The binder covered a surface of the bacterial glycine cleavage system H protein made of several strands, the loops beside them and a neighboring stretch of helix, where aromatic side chains lie among charged ones. It was a helical minibinder of 92 residues. None of these binders was made or assayed, so every structure and effect on binding is a prediction.

Target sequence: MSEFQGCQLPEDLHYDLDYVWARPEEDGTFTIGVTDPAQTMSGRLQKARIKKVGTHLEAGRHVATLESGKWAGGVPVPFAGSVVARNDTLLENPHLINIDPYGDAWIARVRPDDPATALERLHTGPDAVAALQAWIKRYDVQCMRCSD

Starting binder: GLERAIERFVRRYGGRDPLVRRAARLARRARRRIEDGDQAYLLRRVLGRRGLSLEMIAFNLQHLFLTNPNLRPLVADADALIADVRAAIRAQ

This is the structural model for those sequences.
Amino acid sequence: MSEFQGCQLPEDLHYDLDYVWARPEEDGTFTIGVTDPAQTMSGRLQKARIKKVGTHLEAGRHVATLESGKWAGGVPVPFAGSVVARNDTLLENPHLINIDPYGDAWIARVRPDDPATALERLHTGPDAVAALQAWIKRYDVQCMRCSD
Amino acid sequence: GLERAIERFVRRYGGRDPLVRRAARLARRARRRIEDGDQAYLLRRVLGRRGLSLEMIAFNLQHLFLTNPNLRPLVADADALIADVRAAIRAQ
């Protein structure tokens, strides 16, 4: 709901760094994706690689890597956990991330080894949104989403 | 591998430019800290991108460092590089 310099910053999501959003699900998993400023900075994404379902990740490892003509970067998960779902649509159509980063372009779902640790390592609420706004301002990011 | 990618980057962007040399030194420090194939792959991909401004290379390095705990000690230097590259652009 919150918006800053064209960047959508949902107030009900959890965040890590200036790059990753996470949504806690009722079954104890987290849906993971990249933020609106992150997809803007990356440009039109051309390639996504997402870890296979069943892969265990230690804290800080990448669940995915994303590439465009001007960007190559990993999507880290700040807690240890196992991949329980991945969005295979992105393997064919990574550009969806530039269209709908918080919705249809979710990247993976991860079950944390320890849910309490996962919540401690993610940030939410007004302070998390303010930190994202500070980053957007610092680097003069003007968000846009791809569409006609 | 990575050292060849760094050497090509320096040649492409101009090895007498102090900002290019700082970016190369950061990339070499990152190379020495690499822990897995994703990090090595991404560093090569960042340095091998064609047509990018030095500013964009610096942003890619900063992201790589921030999103990998073993590279995080390099983040402040990448941030400083971004700021100095931007200042140099404004001075032109």

The first step changed the binder from V to I at position 46 and L to V at position 52. V46, in helix 3, grazed the target's A72, while L52, in the following loop, rested against the target's K70. The result was a predicted gain, and both mutations were carried forward. The new side chains met the same partners, and the binder's N60 lost its hydrogen bond to the target's K70 backbone, so the contacts did not explain the improvement.

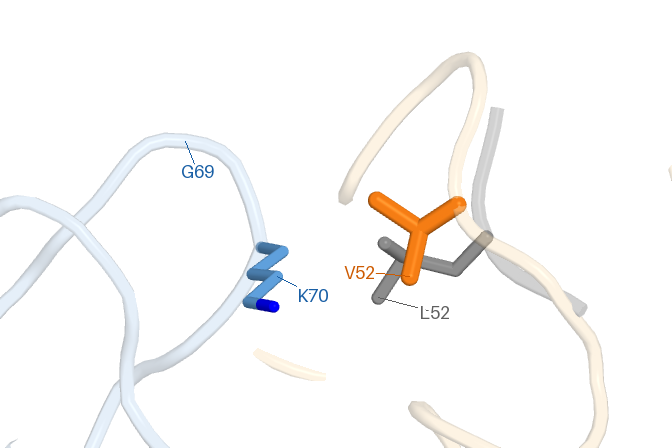
L to V at position 52, with the old side chain in gray, the new one in orange and the target's G69 and K70 in blue. Dashes in these pictures mark polar contacts in a single prediction; some don't hold up in repeat predictions, and the text doesn't count them.

Next came I to F at position 46, still just brushing the target's A72, and F to I at position 59, in helix 4, where the ring lay against the target's M41 and Y139. Predicted binding was essentially unchanged, and neither mutation was kept. The binder's F46 found no new partner, and I59 retained only the target's Y139. Elsewhere, hydrogen bonds were both gained and lost. A smaller hydrophobic side chain seemed tolerable at position 59.

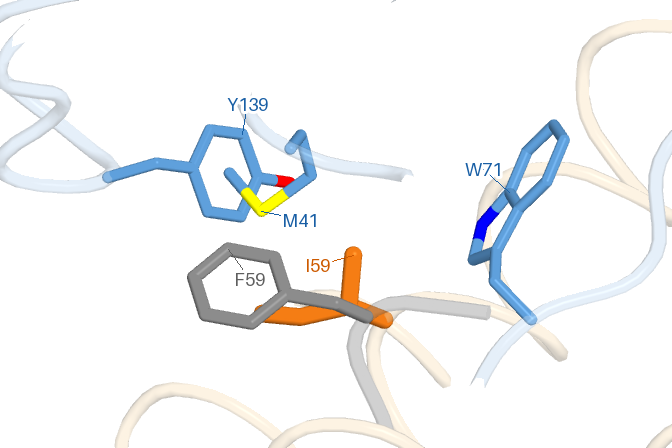
F to I at position 59, with the target's M41, W71 and Y139.

The third step combined D to Q at position 38, T to M at position 67 and D to M at position 79. In helix 3, D38 had formed a salt bridge with the target's K51. In helix 4, T67 had touched the target's P76 and made a backbone hydrogen bond to its H62, and in helix 5, D79 had hydrogen bonded to the target's Y139. A large predicted loss followed, and the variant was dropped. It could not be placed on the target with confidence, so its contacts were unknown. Removing polar links from three helices at once may have been too much.

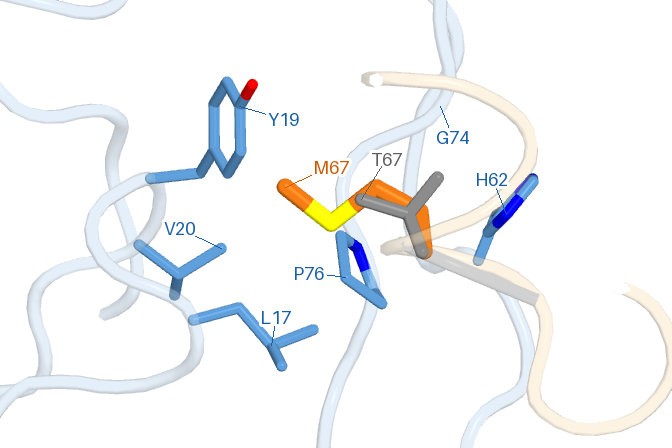
T to M at position 67, with the variant laid onto the earlier design's pose near the target's L17, Y19, H62 and P76.

Two mutations in helix 4 followed, Q to Y at position 62 and L to A at position 66. Q62 had scarcely reached the target's Y139, and L66 had leaned on its L17. The pair was predicted to boost binding and became part of the best design so far. The binder's Y62 packed against the target's Y139 and hydrogen bonded to its W135, while A66 kept only a glancing contact with its L17. Tyrosine offers both a broad ring and a hydroxyl, which plausibly outweighed the lost leucine contact, though neither mutation was tried alone.

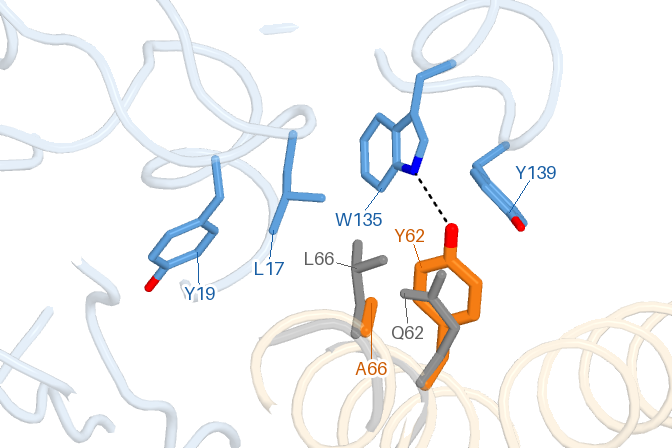
Q to Y at position 62 and L to A at position 66, with the target's L17, Y19, W135 and Y139.

The same helix then received M to Y at position 56 and F to Q at position 59. The methionine had lain across the target's K70 and W71, and the phenylalanine against its M41 and Y139. This was predicted to diminish binding sharply and was set aside. The binder's Y56 reached only the target's K70, and Q59 traded its former partners for the target's W71. A polar amide probably suited the M41 and Y139 patch poorly, although the bulk of tyrosine may also have mattered.

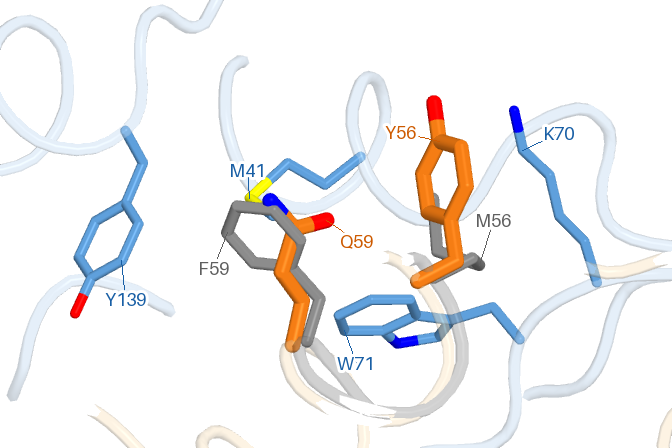
M to Y at position 56 and F to Q at position 59, with the target's M41, K70, W71 and Y139.

The sixth step paired M to T at position 56, again replacing the contact with the target's K70 and W71, with H to F at position 63. That helix 4 histidine had nestled among the target's Y19, W71 and G73 and hydrogen bonded to its G74 backbone. The outcome was a predicted loss, and the pair was discarded. T56 fell short of the target's W71, while F63 kept the aromatic neighbors but lost both glycine contacts. Phenylalanine's ring cannot replace histidine's hydrogen bond, but the cost may have come from the shorter threonine or from the combination.

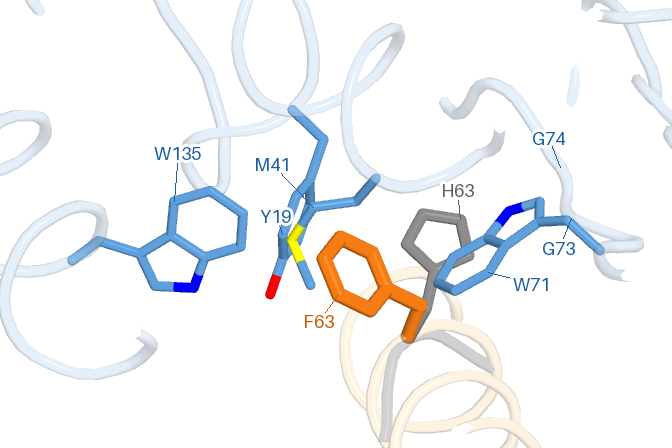
H to F at position 63, with the target's Y19, W71, G73 and G74.

The next variant carried R to L at position 49, N to S at position 68 and A to D at position 83. The binder's R49, in a loop, had formed a salt bridge with the target's E67, hydrogen bonded to its backbone at S68, G69 and W71, and touched its K70. N68, in another loop, had hydrogen bonded to the target's H62, and A83, in helix 5, had no steady partner. Together they gave a predicted gain, and all three were retained. L49 kept only the packing against the target's K70, and S68 hardly met its H62. However, D83 formed a salt bridge with the target's R138, and the binder's N60 regained its bond to the K70 backbone. These additions may have outweighed the lost polar contacts, which can be worth little where water competes for them.

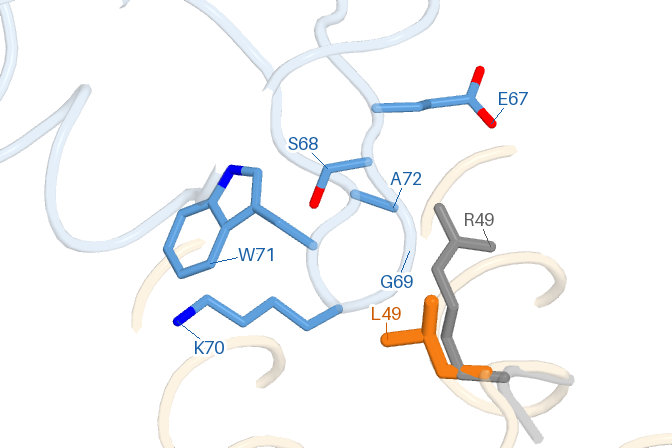
R to L at position 49, beside the target's segment from E67 to A72.

On this background came F to L at position 59, facing the target's M41 and Y139, and N to P at position 70, a helix 5 residue that skimmed the target's R61. The prediction hardly moved, so the best design so far stood. Both new residues kept the old contacts, and the binder's S68 picked up a hydrogen bond to the target's H62. Leucine apparently supplied enough hydrophobic surface to stand in for the ring.

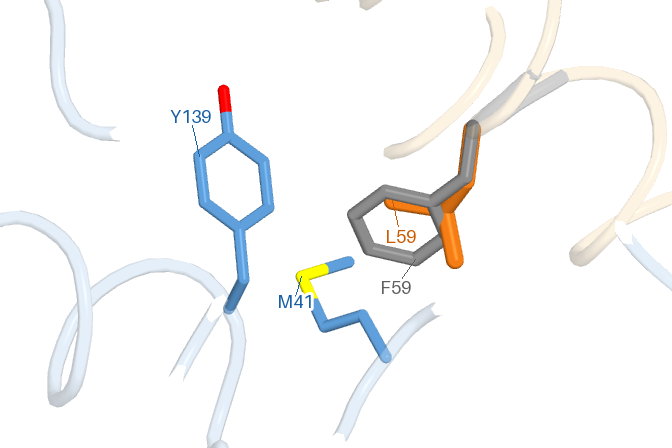
F to L at position 59, with the target's M41 and Y139.

The ninth step introduced R to Q at position 50 and N to W at position 60. R50, in a loop, had lightly touched the target's G69. N60, in helix 4, had hydrogen bonded to the target's backbone at K70 and A72 while resting on its W71. The predicted loss was large, and neither mutation survived. Q50 had no lasting contact, and W60 packed against the target's M41 and W71 but lost the A72 bond. The binder's M56, H63 and R86 each lost a contact too, suggesting that the bulky indole disturbed the fit well beyond its own site.

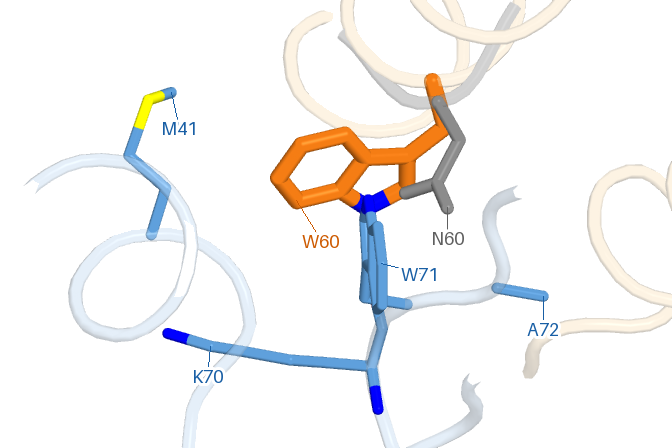
N to W at position 60, with the target's M41, K70, W71 and A72.

V to Y at position 52 was then tried with D to F at position 79. The valine had sat against the target's K70, and the aspartate by now formed a salt bridge with its R138 as well as a hydrogen bond to its Y139. Binding was predicted to diminish greatly, and the variant was left behind. Y52 added contact with the target's G69, while F79 merely packed against its Y139. Losing a carboxylate beside a positive charge was a likely cause, though the tyrosine could have contributed.

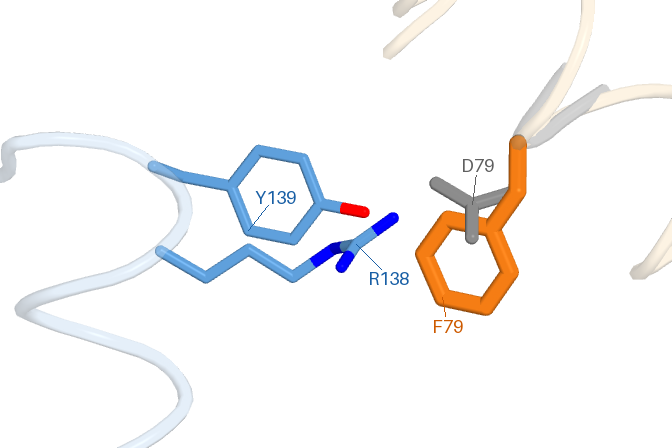
D to F at position 79, with the target's R138 and Y139.

Another step in helix 4 made M to E at position 56 and Y to R at position 62. At this stage the methionine packed only against the target's K70, and the tyrosine only against its Y139. Predicted binding stayed about level, and the mutations were not adopted. E56 made little contact with the target's K70 despite the opposite charges, whereas R62 both packed against and hydrogen bonded to its Y139. Arginine's long chain and flat tip may have substituted for the ring.

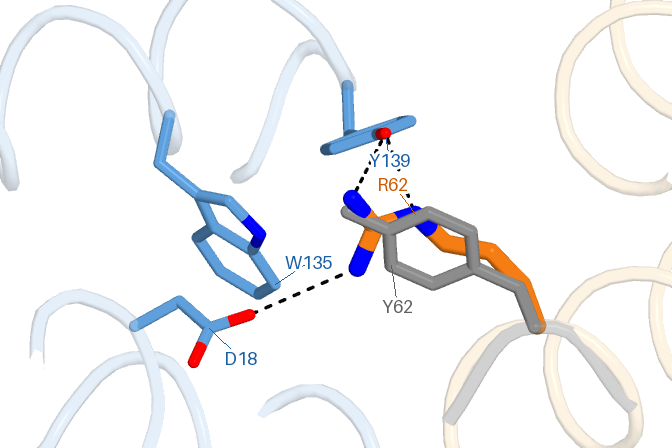
Y to R at position 62, with the target's D18, W135 and Y139.

The twelfth step brought E to W at position 35 and N to Y at position 60. E35, in a loop, had formed a salt bridge with the target's R61, and N60 had held the target's backbone at K70 and A72. The pair produced a large predicted loss and was rejected. W35 replaced the salt bridge with packing, and Y60 lay against the target's K70 and W71 without bonding to its A72. The binder's Y41, M56 and H63 also lost packing. As with tryptophan, a ring at position 60 seemed too large, although the missing charge pair may have shared the blame.

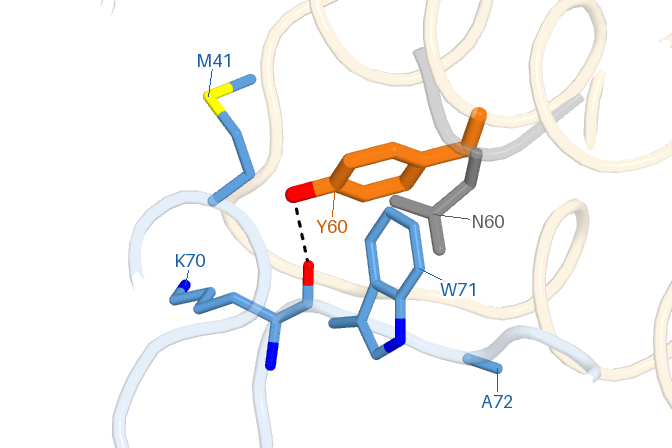
N to Y at position 60, with the target's M41, K70, W71 and A72.

Then came T to P at position 67, D to W at position 79 and D to Y at position 83. The threonine had engaged the target's H62 and P76, and both aspartates had paired with its R138. A steep predicted loss left the best design so far in place. P67 lacked the backbone hydrogen bond to the target's H62, and the binder's P69 came away from the target's G60. Both new aromatics packed against the target's R138, and Y83 hydrogen bonded to it, but the salt bridges were gone. The lost charges, proline's constraint on the backbone, or both could have been responsible.

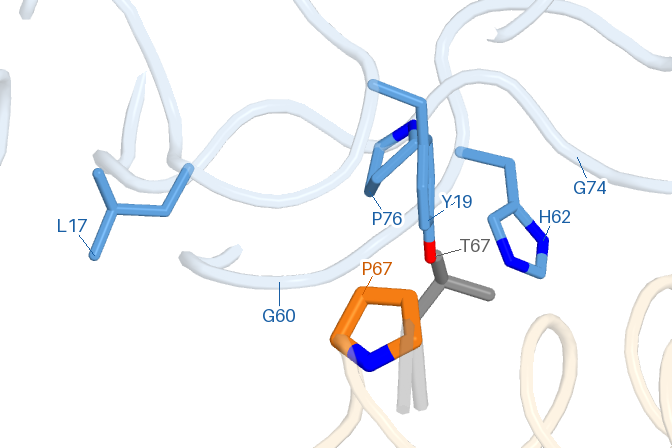
T to P at position 67, with the target's G60, H62, G74 and P76.

The following step combined T to W at position 67, next to the target's H62 and P76, with I to R at position 82, a helix 5 residue in slight contact with the target's Y139. It was predicted to diminish binding and was not kept. W67 preserved the threonine's contacts and added the target's Y19, but the binder's H63 and R86 lost their hydrogen bonds to the target's backbone. R82 packed against the target's Y139 while bringing positive charge close to its R138. Crowding and repulsion were both plausible causes.

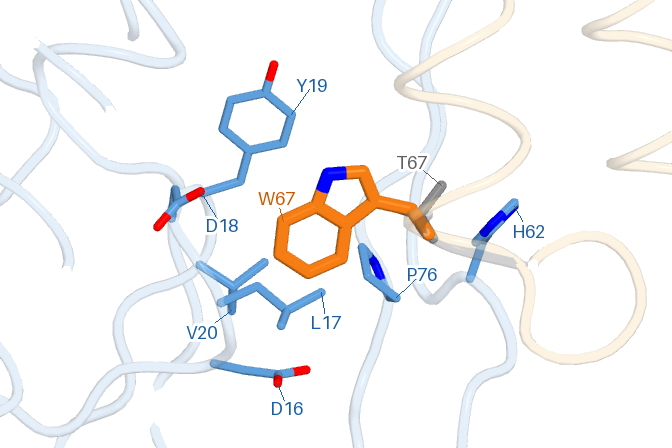
T to W at position 67, with the target's L17, Y19, H62 and P76.

A to E at position 24, a helix 2 site with no steady target contact, was next paired with H to F at position 63, where histidine still met the target's Y19, W71, G73 and G74. There was no appreciable predicted change, and the variant was passed over. E24 stayed out of the interface. F63 gave up the glycine contacts but packed among the target's Y19, M41, W71 and W135, perhaps repaying the lost hydrogen bond. This suggested that phenylalanine alone did not account for the sixth step's loss, though the backgrounds differed.

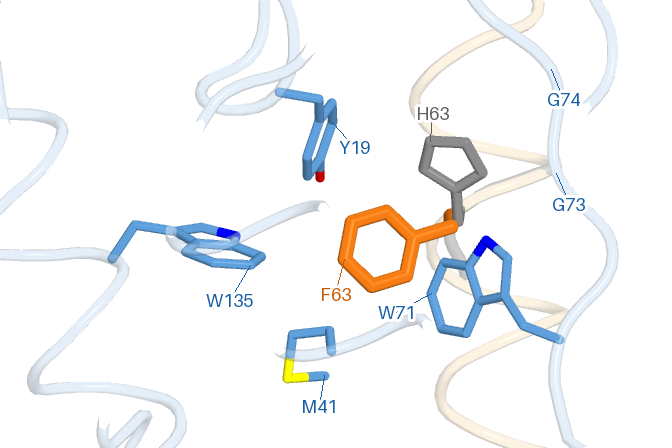
H to F at position 63, with the target's Y19, M41, W71 and W135.

The sixteenth step made L to K at position 49, which had touched the target's K70, and F to L at position 59, which had covered its M41 and Y139. Binding was predicted to be much the same, so nothing was carried forward. K49 hydrogen bonded to the target's backbone at S68 and W71 and lay along its G69, K70 and W71, while L59 again kept both partners. The cost of taking a flexible, charged side chain out of water may have offset the added bonds.

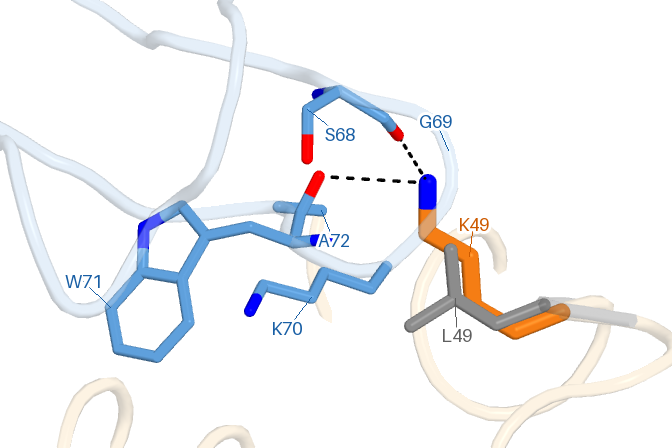
L to K at position 49, beside the target's segment from S68 to A72.

E to D at position 35 was tried together with L to R at position 42. The glutamate had paired with the target's R61, and the leucine, in helix 3, had covered its T65, A72 and G73. This brought a large predicted loss, and the variant was dropped. D35 preserved the salt bridge, but R42 left the target's T65 and A72 to lie against its H62, G73 and G74, hydrogen bonding to the histidine. Placing a charge where leucine had fitted over small strand residues was the likelier cause.

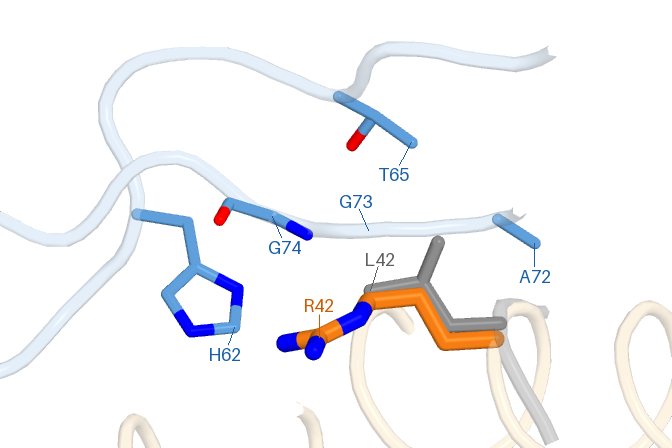
L to R at position 42, with the target's H62, T65, A72, G73 and G74.

The best design overall was the one from the seventh step, which showed a large predicted gain over the start and a confidently modelled interface. Its new residues were I46, L49, V52, Y62, A66, S68 and D83.

Final binder: GLERAIERFVRRYGGRDPLVRRAARLARRARRRIEDGDQAYLLRRILGLRGVSLEMIAFNLYHLFATSPNLRPLVADADALIDDVRAAIRAQ

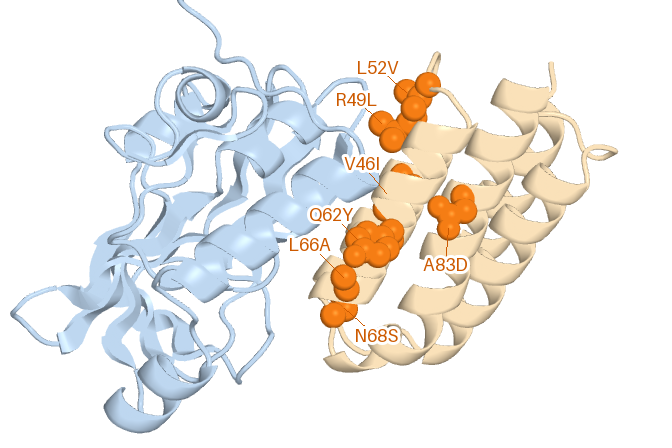
The whole final complex, with the target in pale blue, the binder in pale orange and the side chains that differ from the start as orange spheres.

At the center of the interface, the predictions favored a small amide at binder position 60, bonded to the target's backbone at K70 and A72, and leucine at position 42 over the target's T65, A72 and G73. Position 59 suited a hydrophobic side chain against the target's Y139, whether F, L or I. Position 63 suited a ring beside the target's Y19 and W71, with histidine the safer choice, and position 67 did best as threonine. Around the edge, the favored design set acidic residues at positions 79 and 83 against the target's R138, at 35 and 36 against its R61, and at 38 against its K51. The binder's Y41 and R45 engaged the target's E67 but were never varied, while positions 46, 49 and 62 accepted quite different side chains.

The predictions argued against large aromatics at position 60, a charge at 42, a polar residue at 59, bulk or proline at 67, hydrophobic replacements for D79, and positive charge near the target's R138. Because every step combined mutations, each of these preferences remained an inference.